Biochemist: A tryptophan sits on a strand in this site on an Actinomycetes oxidoreductase. The target is: MGLFDALRRRKGKGAPKRGKPGTLRGVSPADLDHLDRWAATHRGVEAYVEPRTTVTDTTVVLVAHDGEWTRRRIGSLETAQKFGRKRSIPVYEVAKTGYPKRMRQYTERQRLLRKKAQRERDTKPD

The starting nanobody is: QLQLVESGGGLVQPGGSLRLSCEASGFTSDSSYNAWYRQAPGKQRELVAFIYYLDMTEYADSVKGRFTISRDNAKNTVYLQMNSLRPEDTAIYYCAKIVFDARSGAKDYWGKGTPVTVSS

Modelled complex:
């Protein structure tokens, strides 16, 4: 779920209320399933909750030990906290803590790896 | 003083291109998002493009493939490259910045807008 979907849902008080706030069934089963699978396959996972704004709905970013991350709707801070308690994952609020530095470091490493792969392809590494 | 100043709007023919800029000053937060909105006469303001932390992007369906949001953090500037412009893109374009803060949670800041007219 991206920003535009979240904005449409908030603006859609006059539109169908399918997937409405406060009802978890039907809105985020796929999102929760993704978060579950991701948390189960990565080490050192922490959760960072992004607050609801005029631009974004409440989302959570799971960040692994190496800085790899995934981002999905979560509906509310309370739901993120329940998610974390169930899996022994610490939950932080981005507004209070910021994002962990390892996310930026991971992204920088991925950009360098992509540049190396492009350079090797351009020079016909085969 | 926290400011967002848009520039680069103007009059362009259908099929043409424009590049909008939004320069931010006075902001110090690492935890921020940027967005472009537009408002056509008589219509509600609508989200056009959004850039997340670490430069992840999302677009309105109506502009996908034609518009590109990007930013240069060293210059505190966000860009909207608009290609293959259509008369329906005519609007005042607004830059927005969302800053996360421990005391206030999240605050939205808005520029004054830059007009874009696409007309033959």
């Amino acid at each position: 779920m991206g920003l535009f979907d979240a904005l449409r849902r908030r603006k859609g008080k006059g539109a169908p209320k399918r997937g409405k706030p406060g009802t978890l069934r039907g809105v985020s089963p796929a999102d929760l399933d993704h978060l579950d699978r991701w948390a189960a396959t990565h080490r050192g996972v922490e959760a960072y909750v992004e607050p609801r704004t005029t631009v974004t709905d409440t989302t959570v970013v799971l960040v692994a030990h190496d800085g790899e991350w995934t981002r999905r709707r979560i509906g509310s801070l309370e739901t993120a906290q329940k998610f974390g308690r169930k899996r022994s994952i610490p939950v932080y609020e981005v507004a209070k803590t910021g994002y962990p530095k390892r996310m930026r470091q991971y992204t920088e490493r991925q950009r360098l790896l992509r540049k190396k792969a492009q350079r090797e392809r351009d020079t016909k590494p085969d | 003083q926290l400011q967002l100043v848009e520039s680069g709007g103007g009059l362009v023919q259908p099929g043409g291109s424009l590049r909008l800029s939004c320069e931010a000053s006075g902001f110090t937060s690492d935890s921020s998002y940027n967005a472009w909105y537009r408002q056509a006469p008589g219509k509600q303001r609508e989200l056009v493009a959004f850039i997340y932390y670490l430069d992840m992007t999302e677009y309105a369906d109506s502009v996908k493939g034609r518009f590109t949001i990007s930013r240069d953090n060293a210059k505190n500037t966000v860009y909207l490259q608009m290609n293959s412009l259509r008369p329906e893109d005519t609007a005042i374009y607004y830059c927005a910045k969302i800053v996360f803060d421990a005391r206030s949670g999240a605050k939205d800041y808005w520029g004054k807008g830059t007009p874009v007219t696409v007309s033959s």

How do they meet?

Structural biologist: Numbering sequentially along each chain, binder L54 and M56 in CDR2 rest against that tryptophan, W69, while CDR3 covers the target loop around T54. All structures and binding effects here are computed, not measured, and may be mistaken. Each trial modifies the best design so far, the reference.

Biochemist: What is the net effect of Y33->D with F100->L?

Structural biologist: A predicted loss in binding. In CDR1, Y33 hydrogen-bonds to target E50 and Y99; in CDR3, F100 lies against target P51, V94 and A95. Without these rings the binder cannot be placed reliably, and either substitution could be responsible.

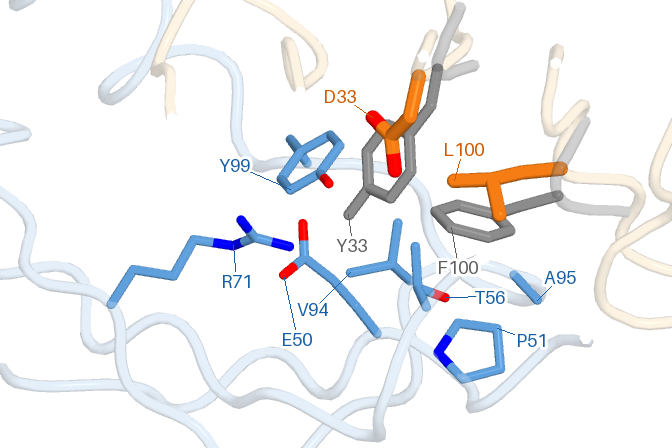
Y33->D and F100->L near target E50, P51, V94 and Y99, with old side chains gray, new ones orange and target residues blue. Only one of the repeated predictions is pictured each time, with dashes for its possible hydrogen bonds; the description keeps to bonds found in a majority of the models.

Biochemist: Briefly, Y53->G with D108->E?

Structural biologist: They impair modelled binding. Glycine removes a CDR2 ring touching target Y99 and M103, while glutamate lengthens a CDR3 side chain that hydrogen-bonds to target T54. No dependable pose emerges to show which matters.

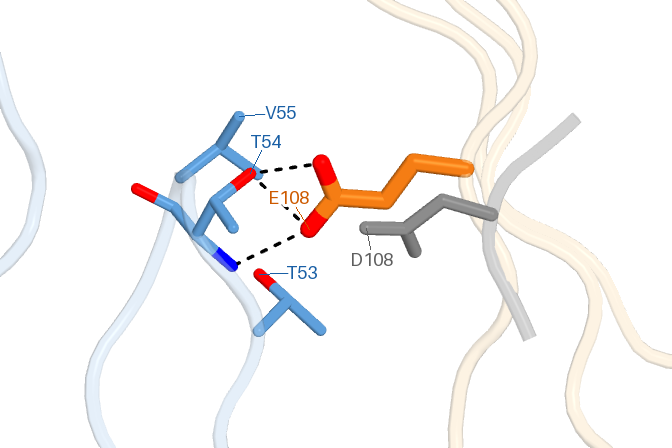
D108->E beside target T53, T54 and V55.

Biochemist: How would binding shift with E58->Y?

Structural biologist: It is predicted to strengthen, making this the reference. In CDR2, E58 has no steady partner, whereas tyrosine reaches target L24, plausibly burying nonpolar surface. Binder Y33 also gains target V55, and binder F100 gains target E50.

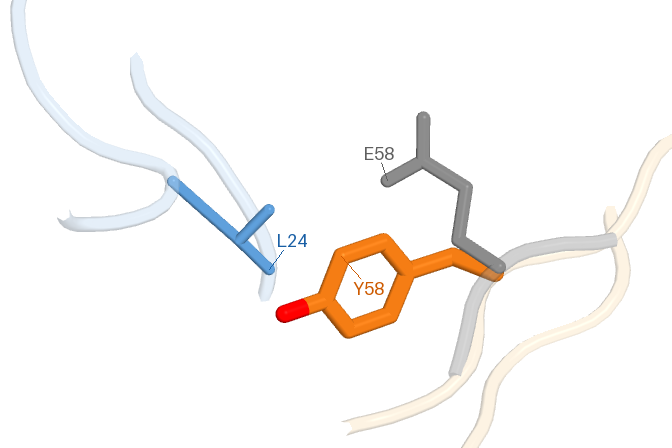
E58->Y near target L24, with the old binder laid onto the new pose.

Biochemist: Do F50->P and Y58->I reduce the hold?

Structural biologist: Yes, the predicted hold is greatly reduced, with no trustworthy pose. The original CDR2 rings cover target V55 and T56, and L24, respectively. Proline might also distort the binder's strand, but its effect is not isolated.

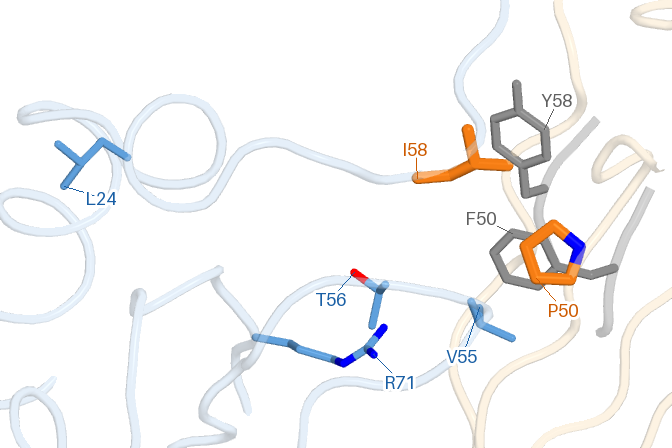
F50->P and Y58->I near target L24, V55 and T56.

Biochemist: Does A106->M hurt binding?

Structural biologist: Yes, it badly hurts computed binding. This CDR3 alanine only grazes target P51, R52 and T53. Methionine may be too bulky there, though the variant gives no reliable pose to check.

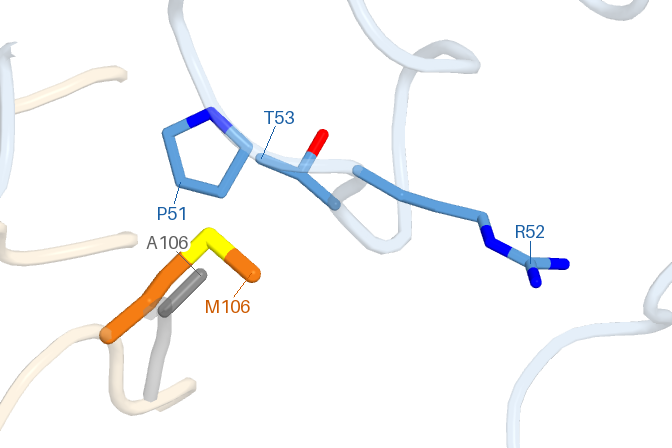
A106->M laid onto the earlier pose, beside target P51, R52 and T53.

Biochemist: Will Y52->H with M56->E let the binder engage more strongly?

Structural biologist: Yes, in the prediction, and this becomes the reference. Binder Y52 leans on target R71; histidine hydrogen-bonds to target E50, R71 and Y99. Also in CDR2, E56 keeps methionine's contact with target W69 and adds a salt bridge to R71. Both seem suited to this polar patch, but this trial cannot divide the credit.

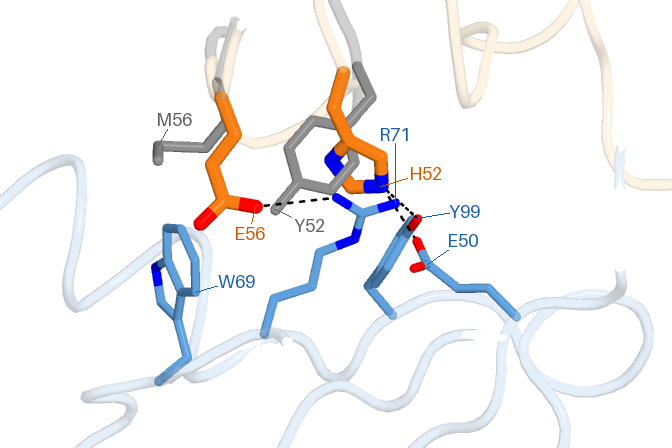
Y52->H and M56->E among target E50, W69, R71 and Y99.

Biochemist: What is the net effect of Y33->D with Y58->E?

Structural biologist: A net loss in predicted binding. Binder Y33 touches target T53, V55 and T56 and hydrogen-bonds to R71, while binder Y58 touches target L24. Neither acid finds a lasting partner, and the pose moves.

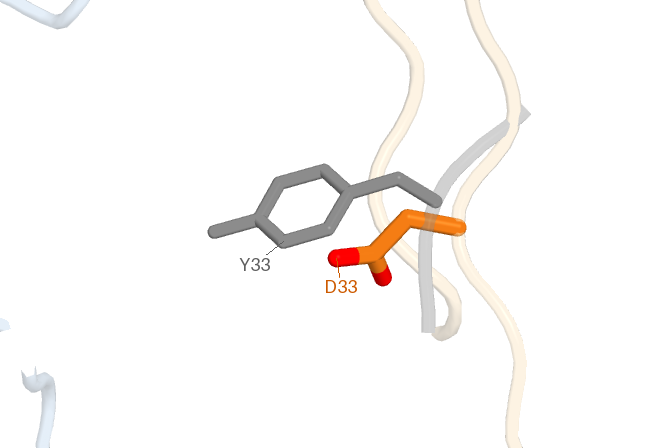
Y33->D, with the old binder laid onto the new pose and no target residue close enough to draw.

Biochemist: Briefly, L54->F with Y58->F?

Structural biologist: They impair predicted binding. Binder L54 nestles against target V61, W69 and M103; phenylalanine trades V61 for Y99. Binder F58 loses target L24, the pose shifts, and binder H52 loses its hydrogen bond to target Y99.

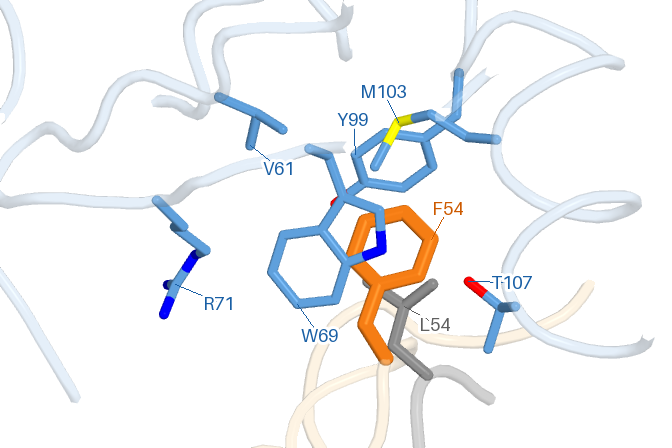
L54->F among target V61, W69, Y99 and M103.

Biochemist: How would binding shift with Y58->E and A102->V?

Structural biologist: It is expected to stay about level, so the reference stands. Position 58 loses target L24. In CDR3, A102 merely brushes target A95, whereas valine rests on target K96, possibly offsetting that loss.

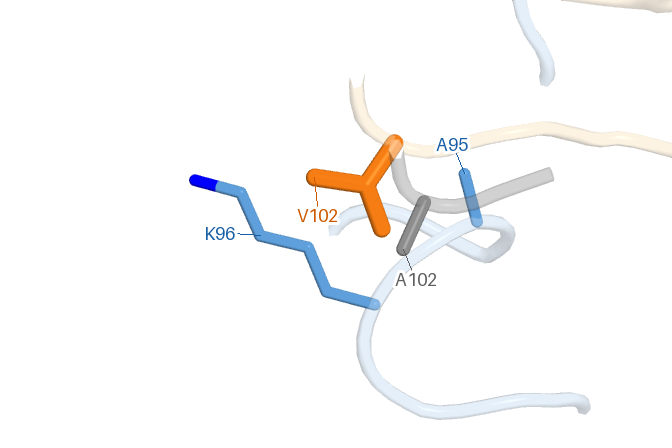
A102->V beside target A95 and K96.

Biochemist: Does Y58->E alone reduce the hold?

Structural biologist: Yes, the modelled hold is reduced. Contact with target L24 goes, and binder Y33 leaves target V55 and T56, though it gains a hydrogen bond to E50. That suggests valine does compensate in the previous trial.

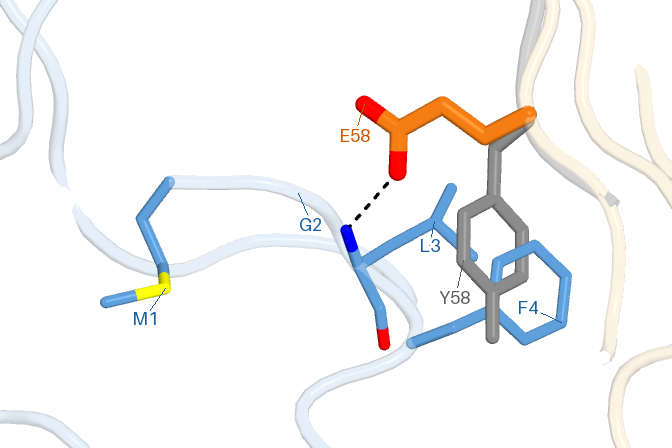
Y58->E near target M1, G2, L3 and F4, with the old binder laid onto the new pose.

Biochemist: Does D108->Q hurt binding?

Structural biologist: No, predicted binding is essentially unchanged, and the reference stays. Glutamine keeps the hydrogen bond to target T54, so the charge appears dispensable. The pose shifts, taking binder F50 and Y58 off target L24, while binder S32 gains target Y99.

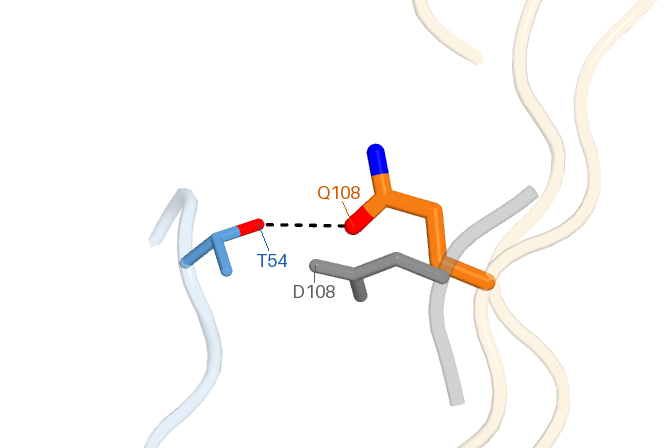
D108->Q beside target T54.

Biochemist: Will L54->Y let the binder engage more strongly?

Structural biologist: No, far less strongly, by prediction. Tyrosine keeps leucine's partners and adds target R71, Y99 and, through its backbone, T107. However, binder E56 loses its salt bridge to target R71. I infer that the larger ring disrupts a pairing worth more than its new contacts.

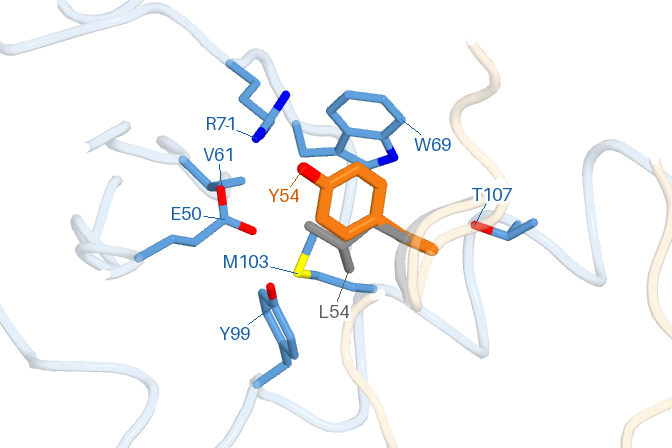
L54->Y near target W69, R71, Y99 and T107, with the old binder laid onto the new pose.

Biochemist: What is the net effect of E56->Y?

Structural biologist: A large computed loss. Glutamate lies against target W69 and pairs with R71, whereas tyrosine only skims R71. Binder H52 loses that arginine too. Removing the complementary charge probably unsettles the whole patch.

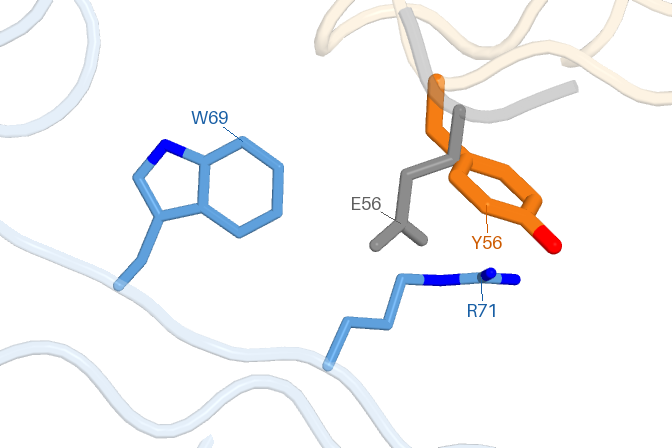
E56->Y beside target W69 and R71.

Biochemist: Briefly, Y33->R with H52->Y?

Structural biologist: They severely impair predicted binding, and the pose changes. Arginine hydrogen-bonds to target T56 but gives up tyrosine's packing on that loop and its bond to target R71. Binder Y52 touches R71 without histidine's hydrogen bonds. Neither substitution can be blamed separately.

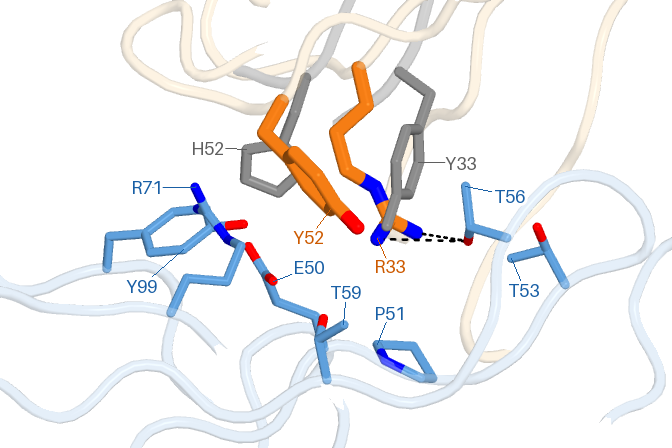
Y33->R and H52->Y near target E50, T56, R71 and Y99.

Biochemist: How would binding shift with H52->Y and Y58->E?

Structural biologist: It is predicted to strengthen, giving a new reference. Binder Y52 again touches target R71 without histidine's hydrogen bonds, but the pose shifts and binder E58 exchanges target L24 for a salt bridge with R73. Binder D30 also pairs with target R104. Since Y58->E alone is unfavorable, its value apparently depends on position 52.

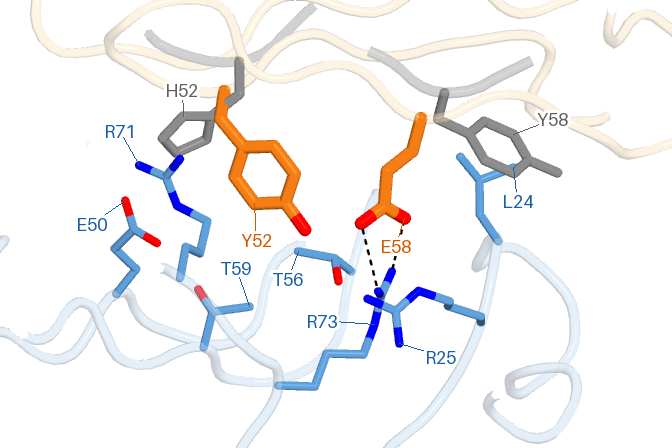
H52->Y and Y58->E near target L24, E50, R71 and R73.

Biochemist: Which design is best overall?

Structural biologist: That last one: QLQLVESGGGLVQPGGSLRLSCEASGFTSDSSYNAWYRQAPGKQRELVAFIYYLDETEYADSVKGRFTISRDNAKNTVYLQMNSLRPEDTAIYYCAKIVFDARSGAKDYWGKGTPVTVSS

Its predicted binding is far better than the start's, with a confidently modelled interface. Positions 52 and 58 are back to their starting residues, so the only net substitution is M56->E, which isolates it as the source of the gain.

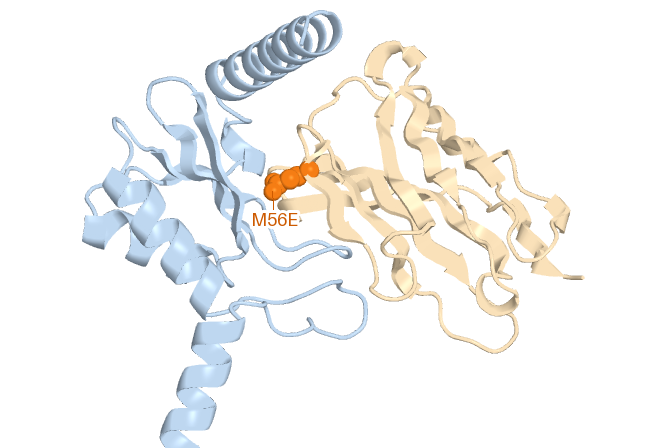
The final complex, with target pale blue, binder pale orange and the M56->E side chain as orange spheres.

Biochemist: What does this target want from a binder?

Structural biologist: The predictions favor acids facing its arginines: above all binder E56 against target R71 and W69, with binder E58 and D30 meeting target R73 and R104. They favor leucine at binder 54, beside target W69 and M103, and a hydrogen-bonding side chain at 108 for target T54. Binder positions 52 and 58 are best chosen together.

The binder's aromatic Y33, F50, Y53 and F100 look worth keeping, although each is replaced only alongside another substitution. The predictions argue against aromatic rings at 54, tyrosine at 56 and methionine at 106, and against adding contacts at the expense of the salt bridge to target R71.